Student: The target is a KOW domain-containing protein from Eubacteriales, with the sequence MDIGDRVTITNYGHIDNKNVRSRDKGTIVDIVEFKGMYSICVEVDRHIKGHNGNGRGKDGHCVWVSPKTLALEVKKDNKKKRYE

The starting nanobody, numbered sequentially along its chain, is QVQLVESGGGLVQAGDSLRLSCAASGRTSGFGLTGWFRQALGKEREFVAVIFWSDGNTYYTDSVKGRFTISRDNAKNTVYLQMNSLKPEDTAVYYCARVGGGGFRDGDGLSAFDYWGQGTQVTVSS

Folding the sequences together gives this model.
């Protein structure tokens, strides 16, 4: 998982935002790691009454989640083939 | 503009408990990692505890395991340090710190924290 990756929120793990729903989509805007543990900031496409990811994401759209709550989207390989 | 404000320090006797609070003020944007550090007179600042905002996972330095508990109140954007069974060796200025940078990896902890509070004094008399 890298900054800029498209992700989908899954039913796994704990999410600290009452407005986020399973299957919400977003973009990774920040990653923090300490002692082998991770926190991922996702800019969710919907407004979720979240935060701005320390200025790295759109205000109201950001939430910190664990990697277990995310699935990477499989999409760019098909798009790249269409663009030649 | 993010300011971290520690509170809850004071003078106590060995065996007592204290609860420190760290609240973010100003335009707050939930941080992915918050930690407590301490600095005793004449010593280097040392790591005490961290909590991940995402899932609440915690990590403690060995000398405080079983006595100190870091916790969070996500609605208040506040982190706490419950310090039980205090010892004179716990006497220090306690600092709250938060990570603000992306792509961060760190085994040591100190250089990763971009935002620091002013500190709160904890003094434990024997």
């Amino acid at each position: 998982m890298d900054i800029g990756d498209r992700v989908t929120i899954t039913n796994y793990g704990h999410i600290d935002n009452k407005n986020v729903r399973s299957r919400d989509k977003g973009t990774i805007v920040d990653i923090v790691e300490f002692k082998g543990m991770y926190s991922i900031c996702v800019e969710v496409d919907r407004h979720i009454k979240g935060h701005n990811g320390n200025g790295r994401g759109k205000d109201g759209h950001c939430v910190w989640v664990s990697p277990k709550t995310l699935a990477l989207e499989v999409k760019k390989d098909n798009k790249k083939k269409r663009y030649e | 503009q993010v300011q971290l404000v520690e509170s809850g320090g004071g003078l106590v006797q060995a065996g007592d408990s204290l609860r420190l609070s760290c609240a973010a003020s100003g335009r707050t944007s939930g941080f992915g990692l918050t930690g407590w550090f301490r600095q005793a007179l004449g010593k280097e600042r040392e790591f005490v505890a961290v909590i991940f905002w995402s899932d609440g996972n915690t990590y403690y330095t060995d000398s405080v395991k079983g006595r100190f508990t870091i916790s969070r109140d996500n609605a208040k954007n506040t982190v706490y340090l419950q310090m039980n069974s205090l010892k004179p060796e716990d006497t220090a200025v306690y600092y709250c710190a938060r990570v603000g940078g992306g792509g961060f990896r760190d085994g040591d902890g100190l250089s990763a924290f971009d935002y620091w509070g002013q500190g709160t004094q904890v003094t434990v008399s024997s």

Tutor: All the structures and binding changes here are computed from predicted interfaces, and none is measured.

Student: What does S29D/F104Y do? Binder Ser29 grazes target His51, and Phe104 rests on target Val32 and Glu33.

Tutor: The design ranks about the same, so the start remains the parent sequence. Asp29 lies against target His51 and adds a backbone hydrogen bond, while Tyr104 shifts to target Ile31 and Tyr38. The gains and losses may cancel.

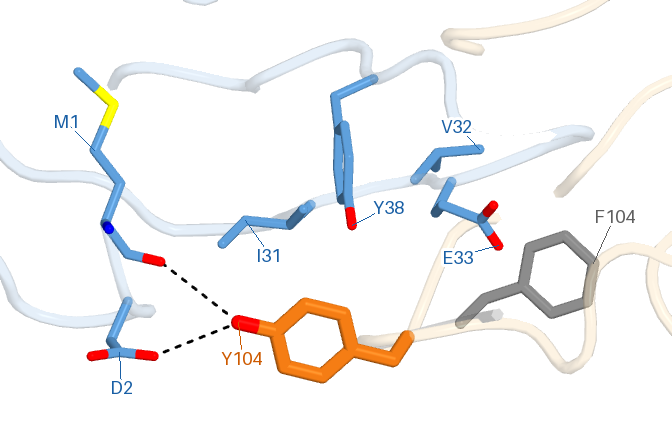
F104Y near target Ile31, Glu33 and Tyr38, with the old side chain gray, the new one orange and target residues blue. Here and below, any dashes link polar atoms that lie close in one sampled model; the text follows the consensus of the predictions, so the two can differ.

Student: And F31I/F52Y/G101N/G102D? Phe31 touches target Asn54, and Phe52 meets target Phe34, Met37 and Tyr38. Gly101 brushes target Asp30 and Arg56, and the Gly102 backbone bonds to that aspartate.

Tutor: The modelled interaction gets weaker. No reliable pose emerges, so contacts cannot explain why.

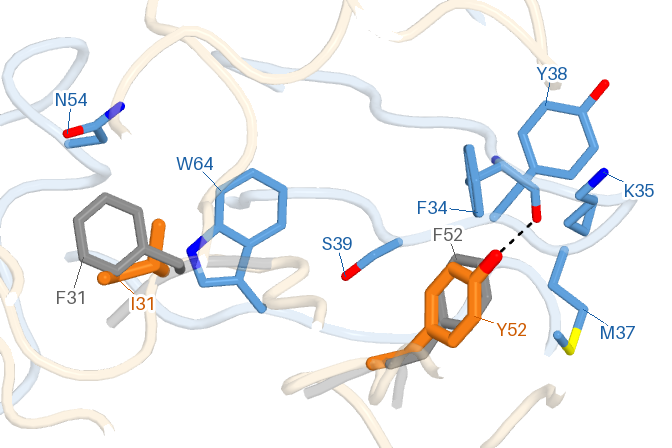
F52Y and F31I with target Phe34, Met37, Tyr38 and Asn54.

Student: What about S29D/G32A/F104Y/R105K? Besides the earlier pair, it changes Gly32, whose backbone bonds to target Ser39, and Arg105, which skims target Glu33.

Tutor: This ranks better and becomes the parent sequence. Ala32 nestles against target Val32 and Trp64, and Asp29 meets target His51, while Tyr104 and Lys105 make only light contact. Since S29D/F104Y alone changes little, the added pair seems to matter, perhaps because alanine's methyl fills a small hydrophobic gap.

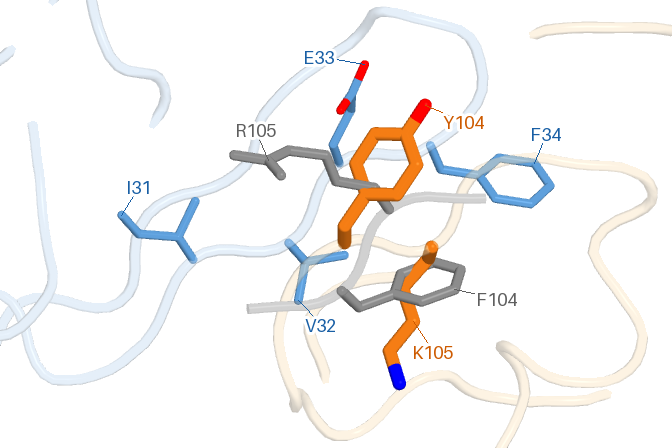
F104Y and R105K beside target Ile31, Val32, Glu33 and Phe34.

Student: How does F52L/Y59W/F113Y fare? Phe52 now contacts target Met37 and Ser39, Tyr59 lies on target Lys35 and Met37, and Phe113 meets target Phe34.

Tutor: It is predicted to stabilize the complex, and all three substitutions carry forward. Leu52 fits against target Met37 and Tyr38, Trp59 covers target Phe34 and Lys35, and Tyr113 hardly reaches that phenylalanine. The Ala32 backbone also bonds to target Ser39. A smaller side chain at 52 and a broader ring at 59 may suit this largely hydrophobic patch, though their effects are not separated.

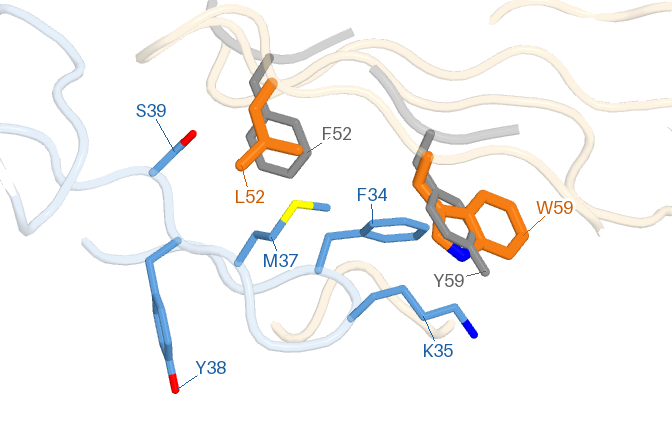
F52L and Y59W with target Phe34, Lys35, Met37 and Tyr38.

Student: Next is F31L/A32L/L52Y/G103L. Phe31 grazes target Trp64, Ala32 sits against target Val32 and Trp64, Leu52 touches target Met37 and Tyr38, and the Gly103 backbone bonds to target Asp30.

Tutor: It ranks far worse and is dropped. With no trustworthy pose, crowding by the larger side chains is only a guess.

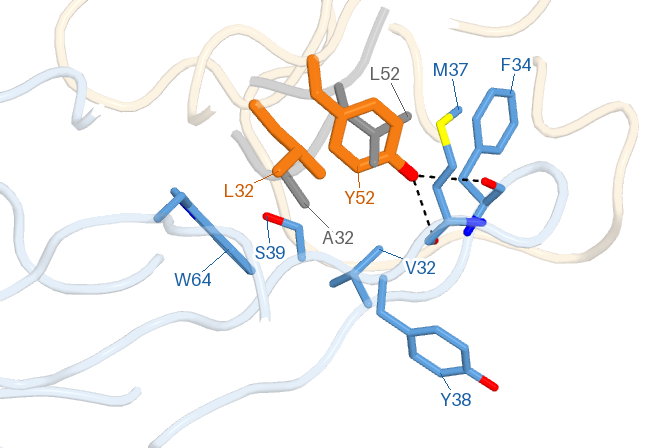
L52Y and A32L among target Val32, Met37, Tyr38 and Trp64.

Student: What happens with W53G/D106F? Trp53 has only glancing contact with target Asp16 and Ser39, and Asp106 lies close to target Glu33.

Tutor: The modelled interaction gets stronger, making this the parent sequence. Phe106 rests on target Glu33, which also gains a hydrogen bond from binder Tyr104. Gly53 touches little, but the neighbouring Ser54 backbone now bonds to target Ser39. Relieving repulsion between two acids could help, as could letting CDR2 settle without a bulky ring. Either or both may be responsible.

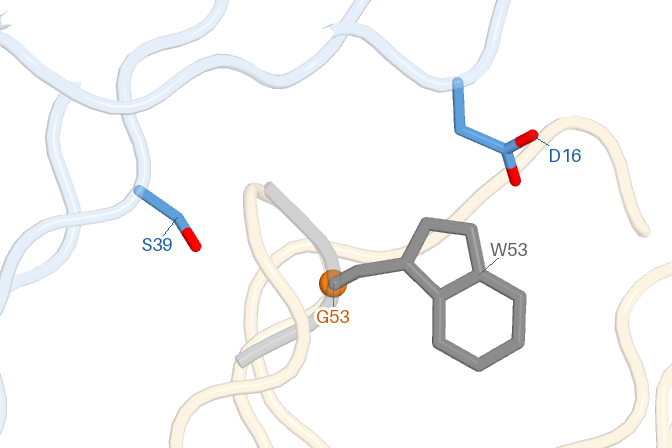
W53G near target Asp16 and Ser39.

Student: And A32V/L52Y/W59I? Ala32 contacts target Val32, Trp64 and Ser39, Leu52 meets target Met37 and Tyr38, and Trp59 covers target Phe34 and Lys35.

Tutor: This is predicted to destabilize the complex greatly, so the parent sequence stays. The new valine and isoleucine keep the same packing partners, and Tyr52 bonds to the backbone of target Phe34. However, binder positions 32 and 54 lose their backbone bonds to target Ser39. Extra bulk at 32 or 52 may push the loops off that strand.

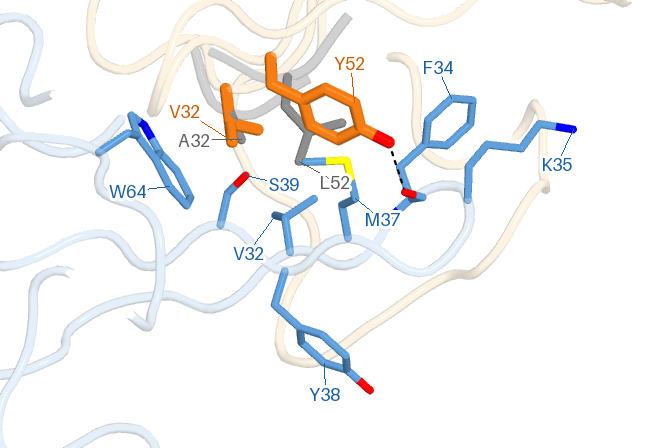
L52Y and A32V with target Val32, Phe34, Ser39 and Trp64.

Student: What of S54Y/F106E/G107H? Ser54 hydrogen-bonds to target Tyr38 and Ser39. Phe106 lies on target Glu33, and Gly107 pairs with that residue backbone to backbone.

Tutor: The design ranks far worse. Tyr54 reaches target His14, Trp64 and Ser66 but gives up serine's bonds. Glu106 puts a negative charge back beside target Glu33, and His107 lacks the backbone pairing. Any of these could contribute.

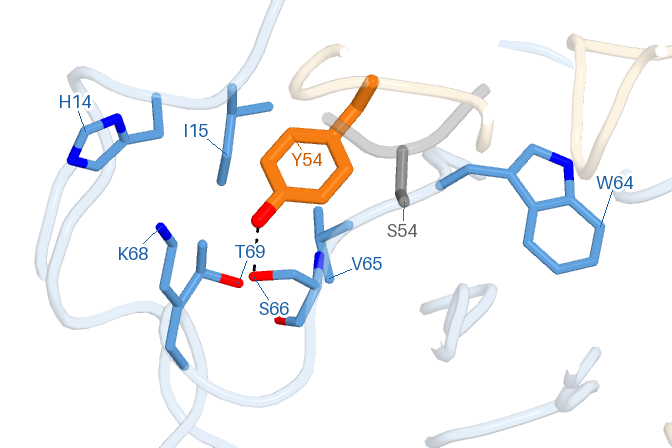
S54Y beside target His14, Trp64, Val65 and Ser66.

Student: How about V99F/G100W/G102Y? Val99 touches target Val32, Gly100 brushes target Asn54, and the Gly102 backbone bonds to target Asp30.

Tutor: The modelled interaction gets much weaker. Phe99 still meets target Val32, Trp100 leans on target Asn54, and the Tyr102 backbone bonds to target Asp30 and Arg56. Further along, though, Tyr104 loses its bond to target Glu33, and Lys105 its pairing with target Ile31. The added rings may distort how CDR3 lies along the strand.

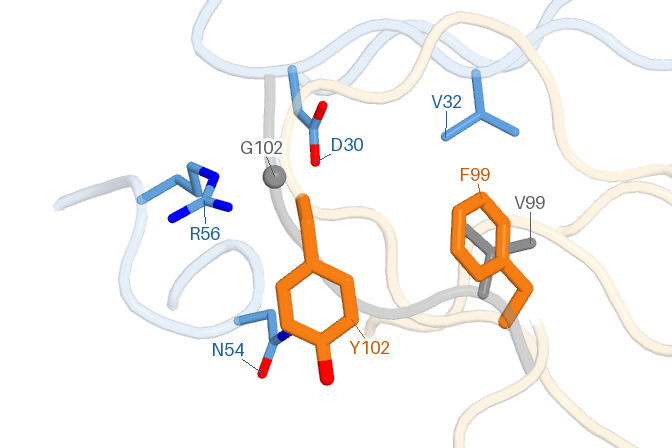
G102Y and V99F with target Asp30, Val32, Asn54 and Arg56.

Student: What does R27A/A32M/L52F give? Arg27 forms a salt bridge with target Asp59, Ala32 contacts target Val32, Trp64 and Ser39, and Leu52 meets target Met37 and Tyr38.

Tutor: A design that ranks far worse. The salt bridge disappears, and although Met32 and Phe52 both lie against the target, positions 32 and 54 lose their backbone bonds to target Ser39. Lost charge pairing and crowding are both plausible causes.

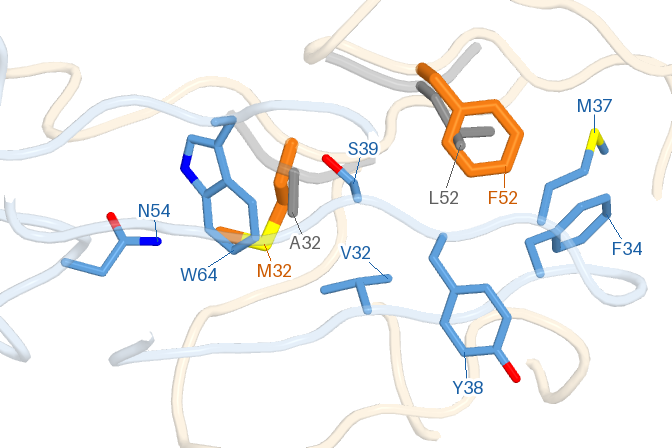
L52F and A32M among target Val32, Met37, Ser39 and Trp64.

Student: And S54Y/W59V? Ser54 bonds to target Tyr38 and Ser39, while Trp59 rests on target Phe34 and Lys35.

Tutor: The pair is predicted to destabilize the complex substantially. Tyr54 spreads over target Ser39, Trp64, Val65 and Ser66 without hydrogen bonds, and Val59 touches target Phe34 and Met37. Both Tyr54 designs fare poorly, suggesting that serine's short reach suits this spot, although neither changes it alone.

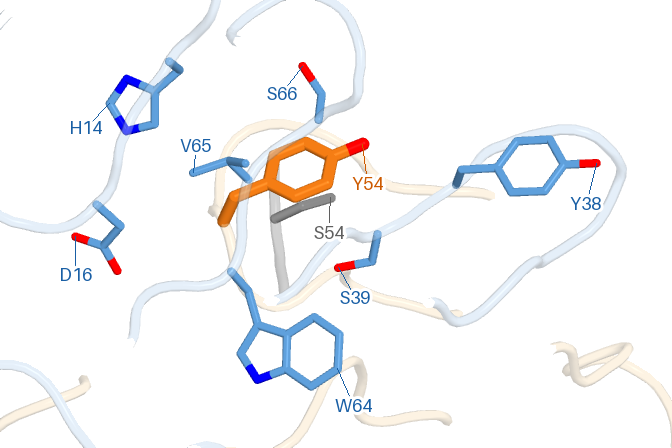
S54Y near target Tyr38, Ser39, Trp64 and Ser66.

Student: What about G103P/Y104R? Both backbones bond to target Asp30. Tyr104 also pairs with and rests on target Ile31, and bonds to target Glu33.

Tutor: The modelled interaction is essentially unchanged, and the parent sequence is kept. Pro103 contacts target Arg56. Arg104 retains the backbone bonds and trades the bond to target Glu33 for a salt bridge with target Asp2. The new contacts may simply offset the lost ones.

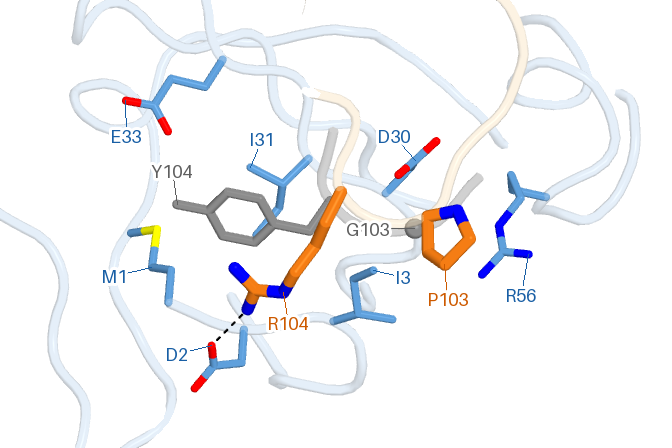
Y104R and G103P with target Asp2, Asp30, Ile31 and Arg56.

Student: How does V50L/G107N do? Val50 sits against target Phe34, and Gly107 pairs with the backbone of target Glu33.

Tutor: It ranks far worse. Leu50 still meets target Phe34, but binder Leu33 no longer does. Asn107 only skims target Glu33, whose backbone now pairs with binder Phe106. Leucine may overfill the cluster around the target ring, or CDR3 may need glycine's flexibility at 107.

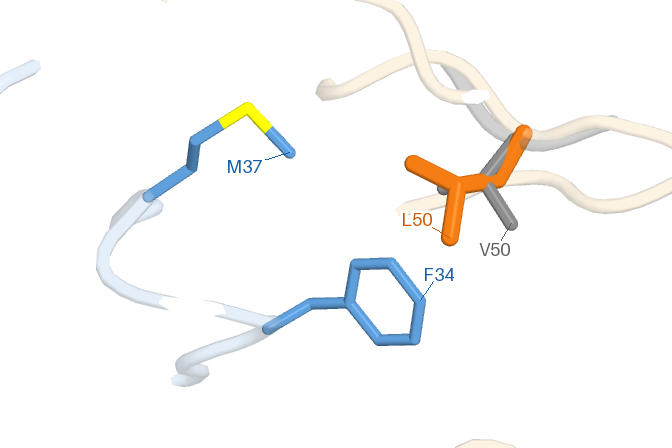
V50L beside target Phe34 and Met37.

Student: Next, D29S/W59Y/K105R/Y113F restores starting residues. Asp29 touches target His51, Trp59 covers target Phe34 and Lys35, Lys105 pairs with the backbone of target Ile31 and Glu33, and Tyr113 grazes target Phe34.

Tutor: The modelled interaction gets far weaker. Tyr59 keeps the same partners, but Ser29 makes only faint contact, Phe113 has no steady partner, and Arg105 loses the backbone pairing. Since arginine keeps the charge, any effect at 105 probably concerns loop shape, but the other reversions may share the blame.

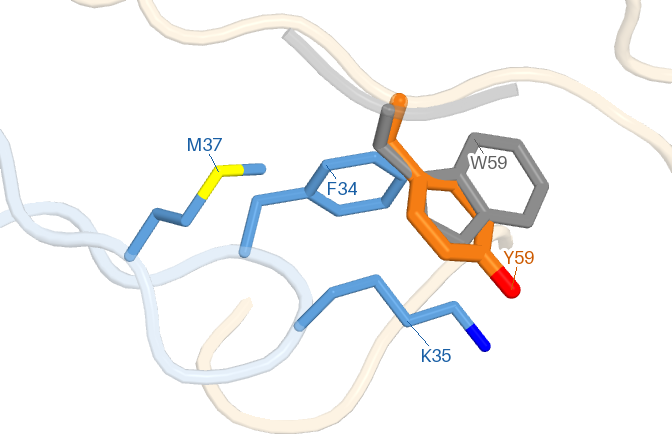
W59Y with target Phe34, Lys35 and Met37.

Student: And G53S/N57S/V99L? Gly53 brushes target Ser39 and Trp64, Asn57 lies on target Met37, and Val99 on target Val32.

Tutor: This ranks about level with the parent sequence and is not adopted. Both serines touch only lightly, and Leu99 keeps the hydrophobic contact. Ser54 loses its backbone bond to target Ser39 and Tyr104 its bond to target Glu33, so those losses alone probably cannot explain the large drops elsewhere.

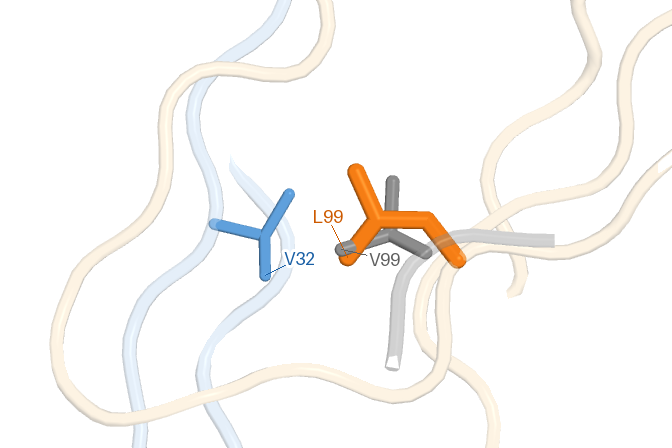
V99L next to target Val32.

Student: What follows from L52F/V99P/G103A/Y104F? Leu52 meets target Met37 and Tyr38, Val99 touches target Val32, Gly103 bonds to target Asp30, and Tyr104 to target Asp30, Ile31 and Glu33.

Tutor: It is predicted to destabilize the complex. Phe52 spreads onto target Phe34 and Ser39, and Pro99 keeps its partner, but Ala103 and Phe104 lack the earlier hydrogen bonds. Binder Ser54 also loses its bond to target Tyr38. Broader packing apparently fails to repay the loosening of both loops.

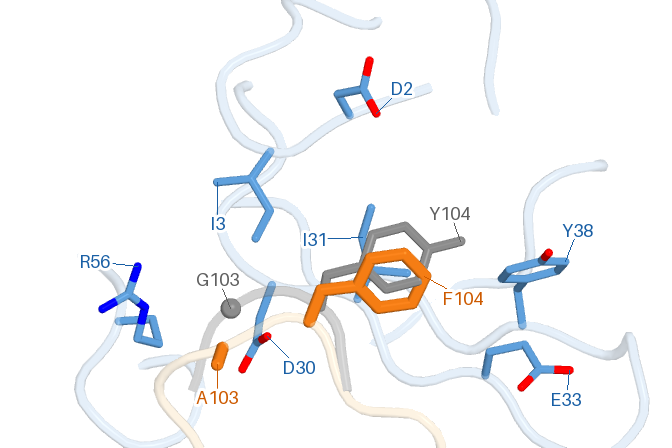
Y104F and G103A near target Asp30, Ile31 and Glu33.

Student: How about D29S/L52F/W59Y/Y104R? Asp29 contacts target His51, Leu52 and Trp59 cover the patch around target Phe34 and Met37, and Tyr104 bonds to target Asp30, Ile31 and Glu33.

Tutor: That ranks far worse. Arg104 again forms a salt bridge with target Asp2, and Phe52 and Tyr59 stay on the patch. But Ser29 barely reaches target His51, and Ser54 loses bonds to target Tyr38 and Ser39. Arg104 is tolerated alongside Pro103, so the three reversions are the likelier cause.

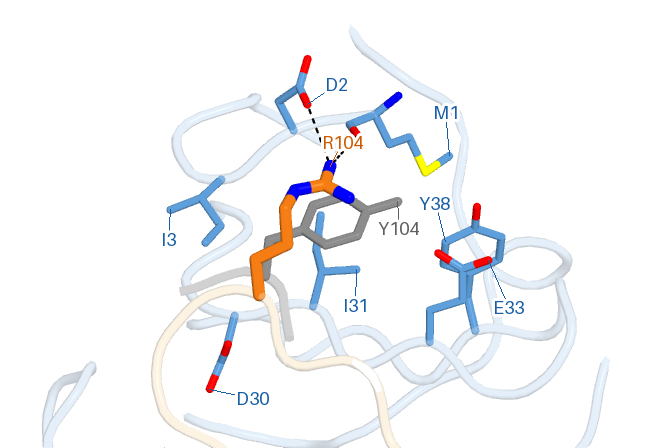
Y104R with target Asp2, Asp30, Ile31 and Glu33.

Student: What does F31R/G100S/G101Q do? All three touch lightly: Phe31 at target Trp64, Gly100 at target Asn54, and Gly101 at target Asp30, Asn54 and Arg56.

Tutor: The modelled interaction gets much weaker. Arg31 and Gln101 remain peripheral, Ser100 gains a backbone bond to target Asn54, and Tyr104 loses its bond to target Glu33. These contacts do not explain so large a drop.

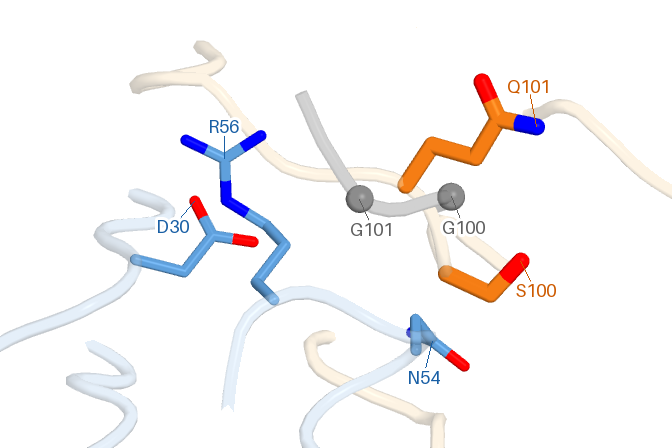
G101Q and G100S beside target Asp30, Asn54 and Arg56.

Student: And A32M/L52Y/T58Y? Ala32 contacts target Val32, Trp64 and Ser39, Leu52 meets target Met37 and Tyr38, and Thr58 skims that methionine.

Tutor: It ranks far worse and yields no dependable pose. There are no contacts to interpret, but the result matches the other designs that enlarge 32 and 52 together.

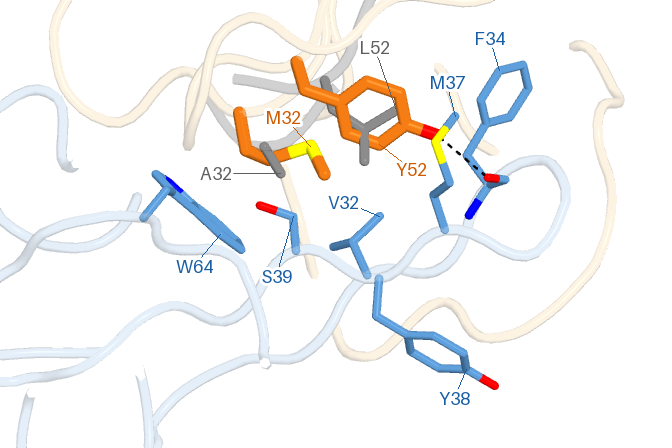
A32M and L52Y among target Val32, Met37, Tyr38 and Trp64.

Student: Which design comes out best overall?

Tutor: The one combining S29D/G32A/F104Y/R105K, F52L/Y59W/F113Y and W53G/D106F. It ranks far better than the start, and its interface is predicted with confidence. Its sequence is QVQLVESGGGLVQAGDSLRLSCAASGRTDGFALTGWFRQALGKEREFVAVILGSDGNTWYTDSVKGRFTISRDNAKNTVYLQMNSLKPEDTAVYYCARVGGGGYKFGDGLSAYDYWGQGTQVTVSS

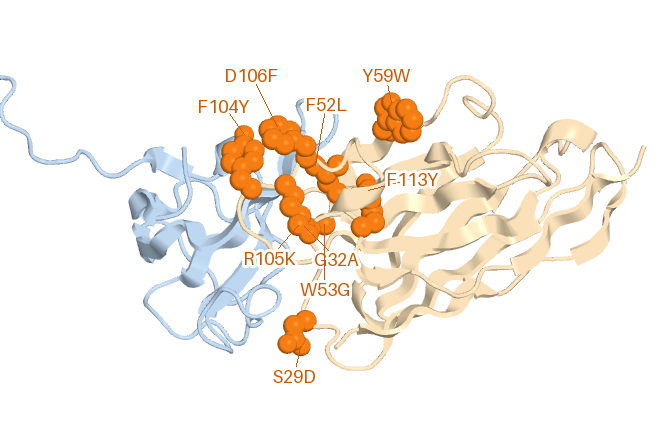
The whole final complex, with the target pale blue, the binder pale orange and side chains that differ from the start as orange spheres.

Student: So what does this target want from a binder?

Tutor: The predictions favor a CDR3 whose backbone, from 102 to 107, hydrogen-bonds along target Asp30, Ile31 and Glu33, with Lys105, an uncharged Phe106 and Gly107. They also favor a fitted hydrophobic surface: binder Leu33, Phe47, Val50 and Trp59 around target Phe34, Leu52 on target Met37 and Tyr38, and valine or leucine at 99 on target Val32. Small residues seem to suit the area around target Ser39, with Ala32 supplying a methyl and Ser54 a hydroxyl. At the edge, Arg27 pairs with target Asp59 and Asp29 touches target His51.

The predictions disfavor added bulk at binder positions 32 and 52 together, tyrosine at 54, smaller residues at 59, an acid at 106, and replacing the glycines at 100 to 102 or 107. Every design changes several residues, so these are patterns across combinations, but extra contacts seldom pay when the model's backbone pairing suffers.